Antibody substitutions against the glycine cleavage system H protein

The target is the glycine cleavage system H protein of Devosia aurantiaca.

Target sequence: MTTKFTQDHEYIRIEGSTGIVGITNYAQEQLGDIVFVELPAVGTVLKKGDEAAVVESVKAASEIYAPVSGEVVEVNSLLTDAPGTLNSDAENTGWMFKIAISEASEIEKLLDADGYAELTL

Starting antibody Fv, with its heavy chain (HC) and light chain (LC) each numbered sequentially: VH: EVKLVESGGGLVKPGGSLKLSCTASGITLTHSWLSWVRQIPEKRLEWVASINSRGITFYPDSVKGRFTISRDNVRNILYLQMSSLRSEDTALYYCARSTRLSYWGQGTLVTVSS VL: DIVMTQAAFSNPVTLGTSASISCRSTKSILQGSLFKRLYWYLQKPGQSPQLLIYQVSFRFSGVPDRFSSSGSGTDFTLRISRVEAEDVGVYYCAQNYENLFTFGGGTKLEIK

Predicted structure:
């Protein structure tokens, strides 16, 4: 199980050919109180860098970009009703969507934990 | 490939109205932060309207009360309704997508002339 | 509103040399890391603007690494190493604090 990161503060946790995508704890801390989440539709085909979701806090809005190319196979509908889950547990129960990875070579271009930690300094 | 195309520009007298449209291909507008930005050629860019994913709208004071941004999710079209037009509204009007304004159309020209 | 100020012209540059373009805001816009809502756009002759840099220092997809940007509080700089003919155009800085965009007046970069 490998977790990779983007410079846009998304994570992807790799489980076989499936990636679980969300935002980092750093991101939710910087956004503040999250009041709205718009998730992609199941079946949406994404290319790396496509806008997949939107997170809105009282202060800001941020697009969530696809870390890799693939098809959305599952979304966390809890976030629609309880967007504050991103504040309390972004990296576990606050996962946003699952993507069936279509281009595995894109994973190697993502940041590892050390590379991401440097980004947040 | 994402492409945005504006339409509806033209010549109008002061006090008149126009409705601009922006269509998209390669992307839906339903999850999008969308904006209108205008430019007099070789002059500064000026933001004039945004609509977020929830349909909340934002305007600068220069156009507030005269311009209305809206989105038709069924037809996947962004609109700018302009009324009480003034000569200083003469510009090339771009639609743009995302909070970063990552994608821009080619613009539609609005000329307000007495 | 937050005013973004740029010089209207850069002196024409020789191909292969470096250029710097400055931008100044009337109010600090670096409030926390994720609220670094400063952007750079390039408008090439006859084209619409294109995003170059977001969050002060990150290059947008497809932007060459000879473009870099930095800044603090109210002062921001775009640097172009090894200027190429395709870099000709007007460079705009912009901010989006509290969902209200303002753009600088643009700085025209010309090749000698």
């Amino acid at each position: 199980m490998t977790t990779k990161f983007t410079q846009d503060h998304e994570y992807i946790r790799i489980e076989g050919s499936t990636g679980i995508v969300g935002i980092t704890n750093y991101a939710q801390e910087q956004l503040g109180d999250i009041v709205f989440v718009e998730l992609p539709a199941v079946g949406t085909v994404l290319k790396k860098g496509d806008e997949a979701a939107v997170v809105e806090s009282v202060k800001a809005a941020s697009e969530i970009y696809a870390p890799v190319s693939g098809e959305v196979v599952e979304v966390n509908s809890l976030l629609t009703d309880a967007p504050g889950t991103l504040n309390s547990d972004a990296e576990n129960t606050g996962w946003m969507f699952k993507i069936a990875i279509s281009e595995a070579s894109e994973i190697e271009k993502l940041l590892d934990a050390d590379g991401y930690a440097e980004l947040t300094l | 490939e994402v492409k945005l195309v504006e339409s509806g520009g033209g010549l109008v007298k002061p006090g008149g109205s126009l409705k601009l449209s922006c269509t998209a291909s390669g992307i839906t507008l339903t999850h999008s932060w969308l904006s209108w930005v205008r430019q007099i050629p070789e002059k500064r860019l000026e933001w004039v309207a945004s609509i977020n994913s929830r349909g909340i709208t934002f305007y600068p004071d220069s156009v507030k009360g005269r311009f209305t941004i809206s989105r038709d999710n069924v037809r996947n079209i962004l609109y700018l309704q302009m009324s009480s037009l003034r000569s200083e509204d003469t510009a090339l009007y771009y639609c743009a997508r995302s909070t970063r304004l990552s994608y821009w159309g080619q613009g539609t020209l609005v000329t307000v002339s007495s | 509103d937050i005013v973004m100020t740029q010089a209207a012209f850069s002196n024409p540059v020789t191909l292969g040399t470096s250029a710097s373009i400055s931008c100044r805001s009337t109010k600090s816009i670096l409030q926390g890391s994720l609220f670094k809502r400063l952007y750079w756009y390039l408008q090439k002759p006859g084209q619409s603007p294109q995003l170059l840099i977001y969050q002060v220092s990150f290059r947008f997809s497809g932007v060459p690494d000879r473009f870099s940007s930095s800044g603090s509080g109210t002062d921001f700089t775009l640097r172009i190493s090894r200027v190429e003919a395709e870099d000709v155009g007007v460079y705009y800085c912009a901010q989006n604090y509290e969902n209200l965009f303002t753009f600088g007046g643009g700085t025209k970069l010309e090749i000698k």

All structures and binding effects described here, however plausible, are computed predictions and not measurements.

The first round changes HC histidine 31 to tyrosine, in CDR-H1, where the histidine rests against target Glu38. After this substitution, the binder is predicted to lose affinity relative to its parent, the starting design, which is retained. The variant has no reliable pose, so its contacts cannot explain the loss.

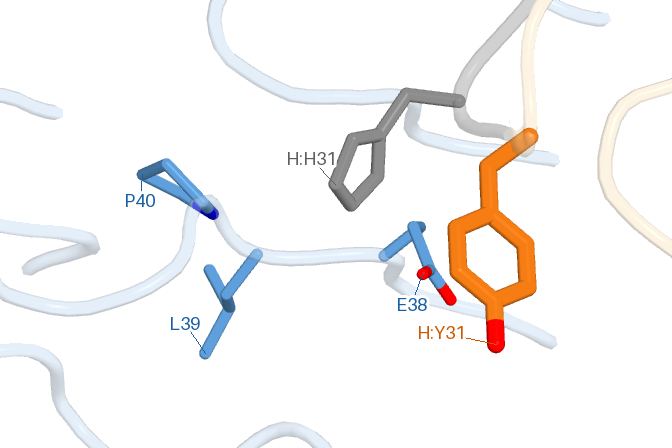
HC histidine 31 to tyrosine is overlaid on the parent's pose near target Glu38, Leu39 and Pro40, with the old side chain gray, the new one orange and target residues blue. Throughout, dashed lines are the polar contacts of just the one model drawn; some don't hold up in repeat predictions, and the text doesn't count them.

Round two changes LC phenylalanine 35 to valine and LC tyrosine 54 to phenylalanine. Phe35, in CDR-L1, lies against target Gln30 and Leu31, while the framework Tyr54 hydrogen-bonds to target Gln7 and Asp8. The pair renders the binder less sticky in the model and is discarded. No dependable pose emerges, but a smaller nonpolar surface or the missing hydroxyl could be responsible.

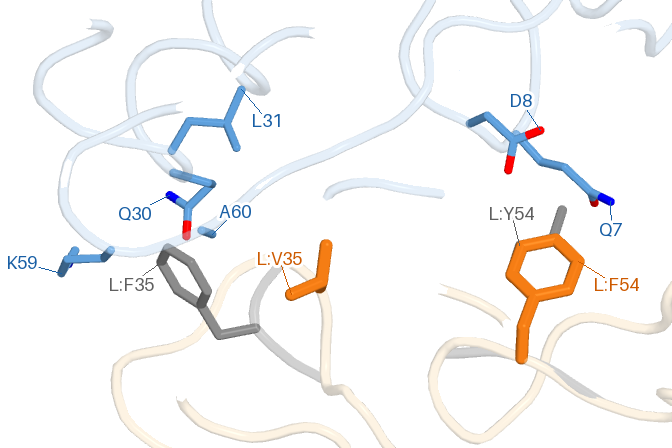
LC phenylalanine 35 to valine and tyrosine 54 to phenylalanine are overlaid on the parent's pose near target Gln7, Asp8, Gln30 and Leu31.

Round three changes HC serine 32 to leucine and HC serine 53 to isoleucine. Ser32 has no steady contact, and Ser53, in CDR-H2, hydrogen-bonds to target Glu56. Scored against the target, the variant shows a predicted loss in affinity, and the parent stands. Its placement is uncertain, though either bulky side chain might crowd a space suited to a small one.

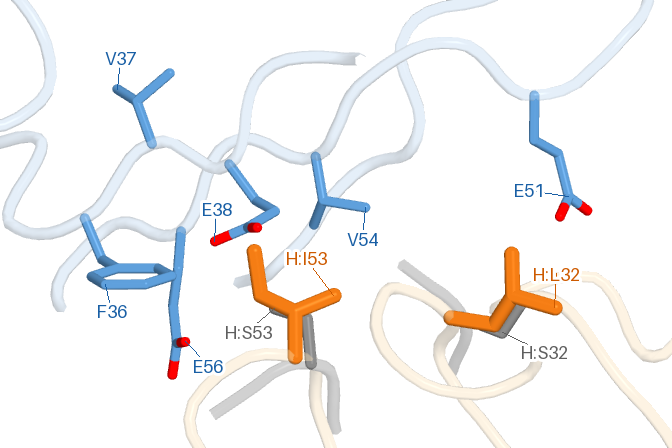
HC serine 32 to leucine and serine 53 to isoleucine are shown near target Phe36, Glu38, Val54 and Glu56.

Round four changes HC histidine 31 to asparagine, beside target Glu38, and HC threonine 99 to serine. Thr99, in CDR-H3, touches target Ala61 and Glu63 and hydrogen-bonds to the latter through backbone and side chain. Predicted binding drops, and neither substitution is kept. The pose is unresolved. Serine retains the hydroxyl but lacks threonine's methyl group, so lost packing at either position is a possible cause.

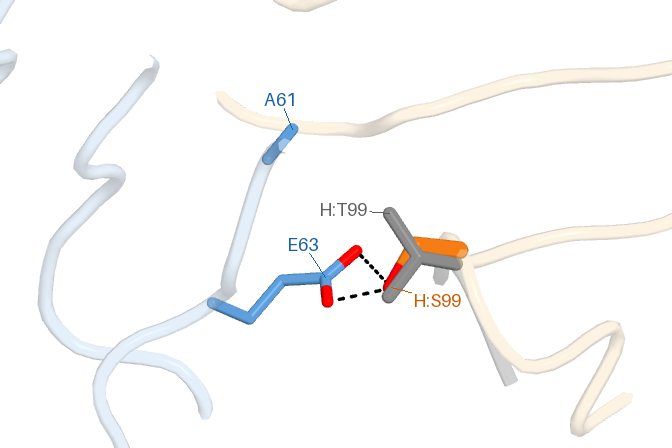
HC threonine 99 to serine is shown beside target Ala61 and Glu63.

Round five changes HC histidine 31 to phenylalanine and LC arginine 37 to asparagine. The histidine meets target Glu38, and the arginine, in CDR-L1, hydrogen-bonds to the backbone of target Ala61. This variant is predicted to bind better and becomes the parent. Phe31 still leans on Glu38, while Asn37 makes no lasting contact. A ring without tyrosine's hydroxyl may suit the glutamate's carbon stem, but the gain could equally come from the LC change.

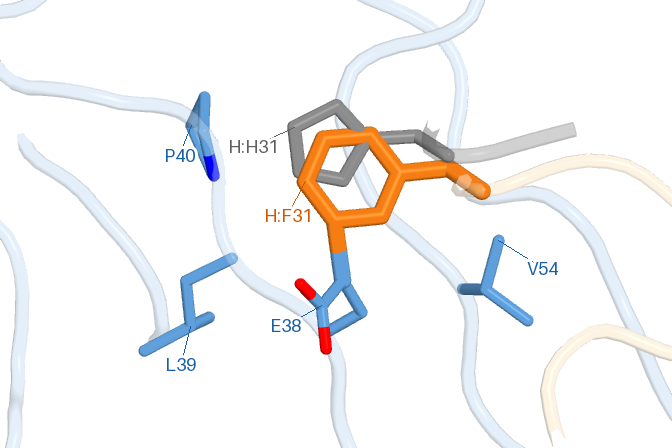
HC histidine 31 to phenylalanine is shown near target Glu38, Leu39, Pro40 and Val54.

Round six changes HC phenylalanine 31 to leucine, next to target Glu38, and HC arginine 54 to serine. Arg54, in CDR-H2, lies along target Phe36 and forms a salt bridge with Glu56. After these substitutions, the binder is expected to show a large loss in affinity, so the parent remains. No trustworthy pose results. Serine offers neither arginine's charge nor its reach, a likely cost, although the lost ring may also matter.

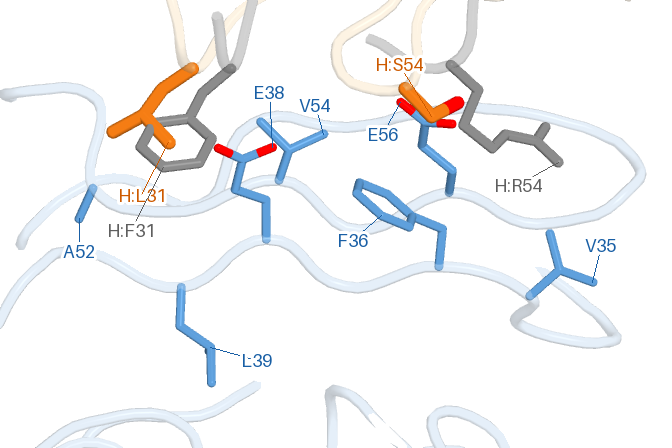
HC phenylalanine 31 to leucine and arginine 54 to serine are shown near target Phe36, Glu38 and Glu56.

Round seven changes HC serine 98 to asparagine, in CDR-H3, where the serine only grazes target Glu51 and Glu63. The substitution makes the modelled binder stickier and is carried forward. Asn98 hydrogen-bonds to Glu51 and settles against Glu63. Its amide probably reaches just far enough to donate to a carboxylate that serine cannot engage well.

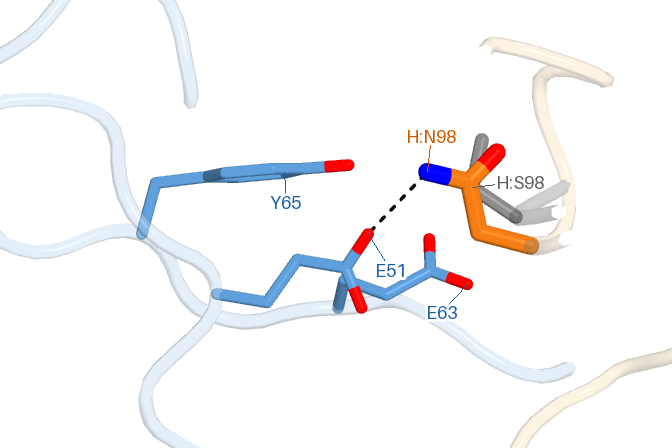
HC serine 98 to asparagine is shown among target Glu51, Glu63 and Tyr65.

Round eight changes HC phenylalanine 31 to asparagine and HC tryptophan 33 to alanine, both in CDR-H1. In the parent, Phe31 covers target Phe36 and Glu38, and Trp33 covers target Ala61. The variant shows a large computed loss in affinity and is dropped. Both new residues merely brush the target, while HC Asn52 loses its packing with Glu56 and HC Thr99 its packing with Ala61. The rings, singly or together, appear to support neighboring contacts as well as their own.

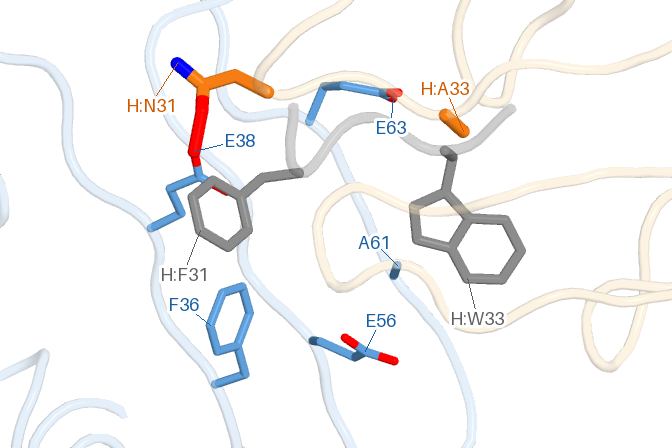
HC phenylalanine 31 to asparagine and tryptophan 33 to alanine are shown near target Phe36, Glu38, Ala61 and Glu63.

Round nine changes HC tryptophan 33 to tyrosine and HC serine 53 to alanine. Trp33 sits against target Ala61, and Ser53 now against target Phe36. Predicted binding rises sharply, and both substitutions enter the parent. Tyr33 preserves the Ala61 contact, while Ala53 stays against Phe36 and hydrogen-bonds through its backbone to target Glu56. A slimmer ring and a small nonpolar side chain may allow a closer fit, but their contributions cannot be separated.

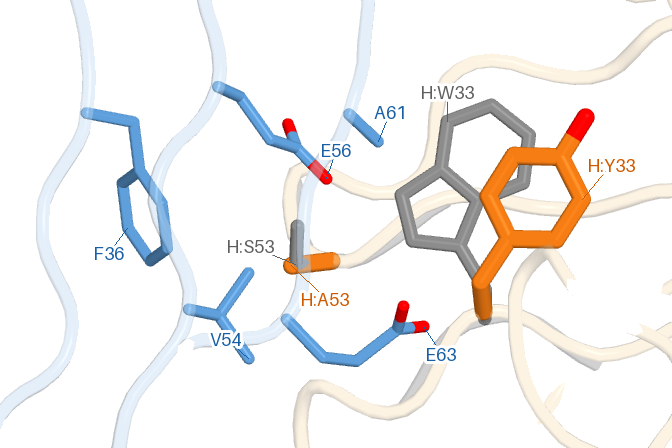
HC tryptophan 33 to tyrosine and serine 53 to alanine are shown near target Phe36, Val54, Glu56 and Ala61.

Round ten changes HC arginine 54 to lysine. The arginine touches target Val35, Phe36 and Glu56, holding Glu56 by a salt bridge and a backbone hydrogen bond. The lysine variant is predicted to bind far worse and is set aside. It keeps the Phe36 contact and the backbone bond but loses Val35 and the salt bridge. Farther off, LC Phe35 gains target Ala60 and LC Phe58 leaves target Leu119. Since lysine is also positive, the site seems to need the reach and flat hydrogen-bonding head of arginine.

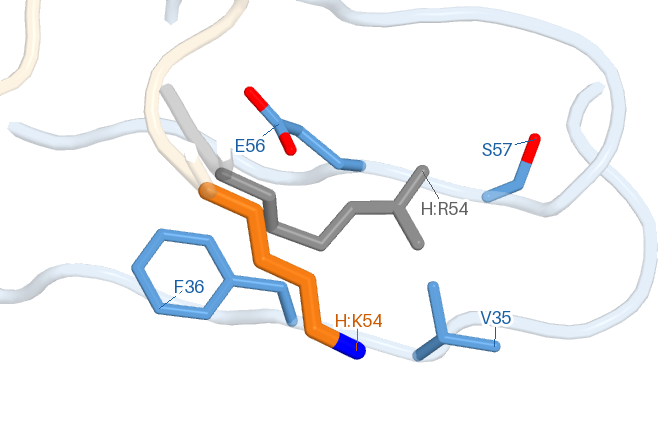
HC arginine 54 to lysine is shown beside target Val35, Phe36, Glu56 and Ser57.

Round eleven changes HC asparagine 98 to glutamine and LC asparagine 99 to isoleucine. The former bonds to target Glu51 and touches Glu63, and the latter, in CDR-L3, skims target Lys59. With both substitutions, the binder is expected to lose much affinity, and the parent is unchanged. Gln98 trades the Glu51 bond for one to target Tyr65, HC Arg100 loses its own bond to Tyr65, and Ile99 still only skims Lys59. The longer amide may overshoot its partner, though the isoleucine could share the blame.

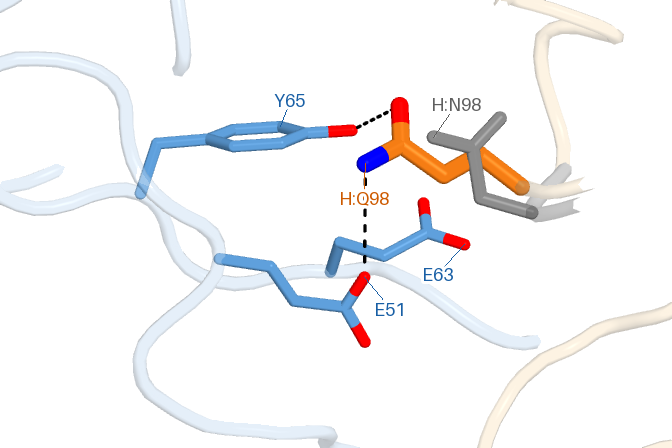
HC asparagine 98 to glutamine is shown among target Glu51, Glu63 and Tyr65.

Round twelve changes HC asparagine 52 to leucine and HC serine 102 to arginine. Asn52, in CDR-H2, hydrogen-bonds to target Glu56, while Ser102, in CDR-H3, has no steady partner. The pair renders the binder stickier in the prediction and is adopted. Leu52 gives up the bond but fits against Glu56 and Ala61, and Arg102 bonds to the backbone of target Gly49 and lies against Tyr65. Nearby, HC Ala53 gains target Val54, and HC Asn98 bonds to Tyr65 in place of HC Arg100 while losing its packing with Glu63. Broader nonpolar contact, added reach or both may explain the gain.

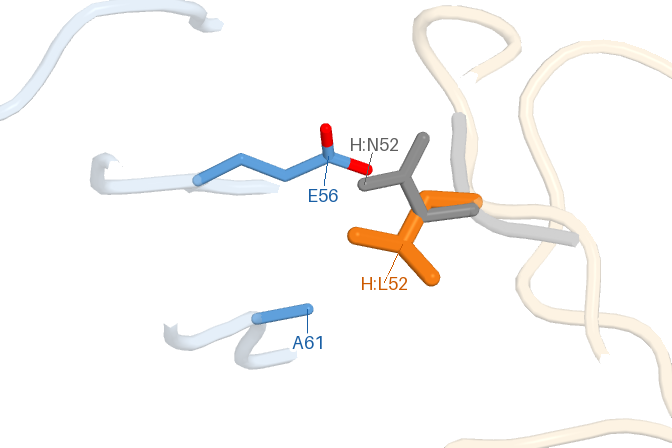
HC asparagine 52 to leucine is shown beside target Glu56 and Ala61.

Round thirteen changes HC serine 32 to alanine and LC phenylalanine 58 to isoleucine. Ser32 still lacks a stable contact, and Phe58, in CDR-L2, meets target Gln7 and Leu119. The variant shows essentially no change in computed affinity, so the parent stays. Ala32 likewise finds no partner, and Ile58 keeps only Gln7. LC Phe35 picks up target His9 and Ala27 as LC Leu34 releases His9, suggesting that this region can rearrange at little net cost.

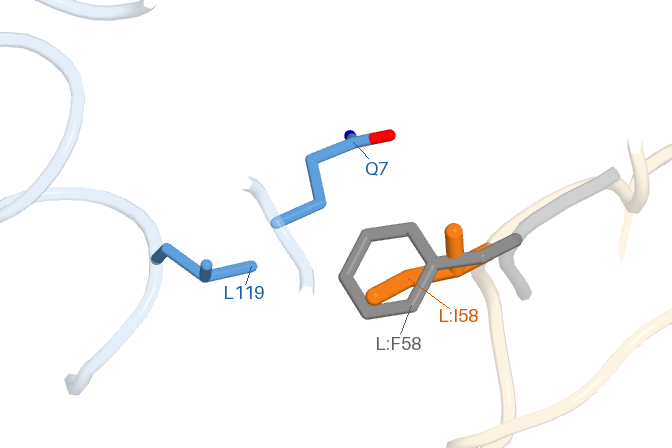
LC phenylalanine 58 to isoleucine is shown near target Gln7 and Leu119.

Round fourteen changes LC tyrosine 97 to histidine, at a CDR-L3 position with no persistent target contact. Predicted binding stays about level, and the substitution is not kept. The histidine also stays clear of the target, which probably explains the indifference.

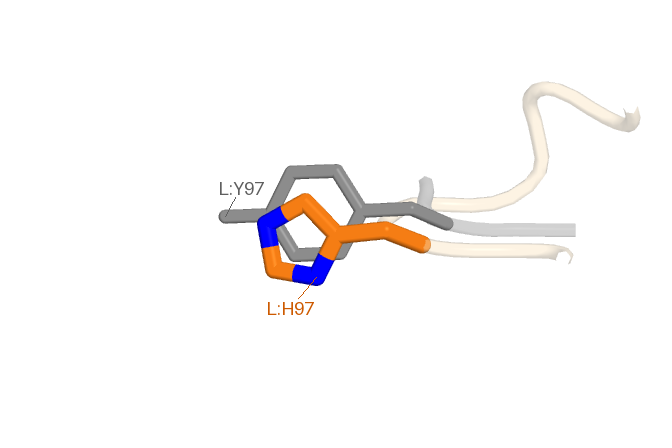
LC tyrosine 97 to histidine is shown with no target residue close enough to draw.

Round fifteen changes HC asparagine 98 to histidine and HC arginine 102 to asparagine. Asn98 now hydrogen-bonds to target Glu51, Glu63 and Tyr65, and Arg102 engages Gly49 and Tyr65. This variant is predicted to bind far worse, and the parent is retained. His98 touches both glutamates but bonds only to Glu51, and Asn102 makes no steady contact. A new bond from LC Tyr54 to target Gln7 apparently cannot offset the thinner CDR-H3 network.

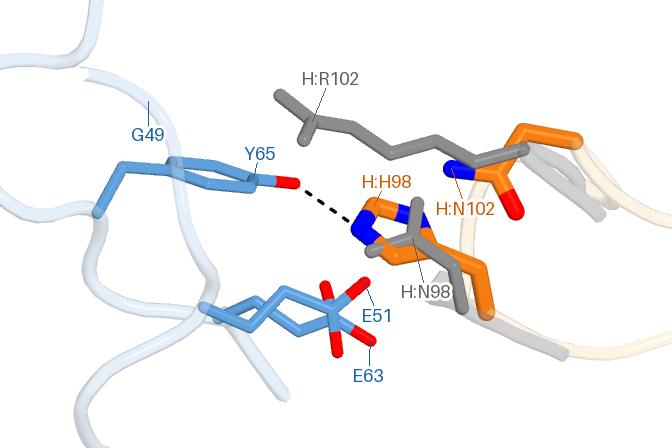
HC asparagine 98 to histidine and arginine 102 to asparagine are shown near target Gly49, Glu51, Glu63 and Tyr65.

The best design overall comes from round twelve, with a confidently modelled interface and far better predicted binding than the start. It carries HC Phe31, Tyr33, Leu52, Ala53, Asn98 and Arg102, together with LC Asn37.

Its sequence is: VH: EVKLVESGGGLVKPGGSLKLSCTASGITLTFSYLSWVRQIPEKRLEWVASILARGITFYPDSVKGRFTISRDNVRNILYLQMSSLRSEDTALYYCARNTRLRYWGQGTLVTVSS VL: DIVMTQAAFSNPVTLGTSASISCRSTKSILQGSLFKNLYWYLQKPGQSPQLLIYQVSFRFSGVPDRFSSSGSGTDFTLRISRVEAEDVGVYYCAQNYENLFTFGGGTKLEIK

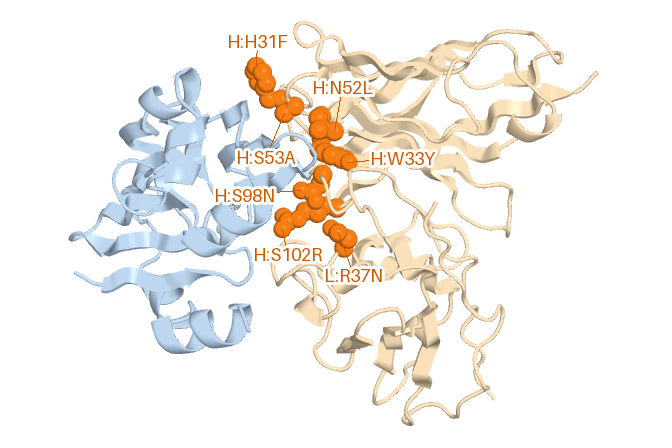
The whole final complex shows the target in pale blue, the binder in pale orange and the side chains that differ from the start as orange spheres.

The predictions favor a binder that meets this target's acidic side chains with well-placed donors and covers the nonpolar surfaces between them. The clearest evidence, from single substitutions, supports arginine at HC 54 for target Glu56 and asparagine at HC 98 for target Glu51. In the rest of CDR-H3, Arg97 pairs with target Glu51, Arg100 with Asp8, Thr99 bonds to Glu63, and Arg102 reaches Gly49 and Tyr65.

On evidence from paired substitutions, the predictions also favor aromatic rings at HC 31 and 33 over target Phe36, Glu38 and Ala61, leucine at HC 52, and a small residue at HC 53. Nonpolar LC Leu34 and Phe35 cover the area around target Leu31, while LC 58 and 97 seem more tolerant. Tyrosine at HC 31 and lysine at HC 54 are disfavored outright. Stripping the CDR-H1 rings, adding bulk at HC 32 and 53, or enlarging HC 98 beyond asparagine each accompanies a predicted loss, though always alongside another change or as a pair.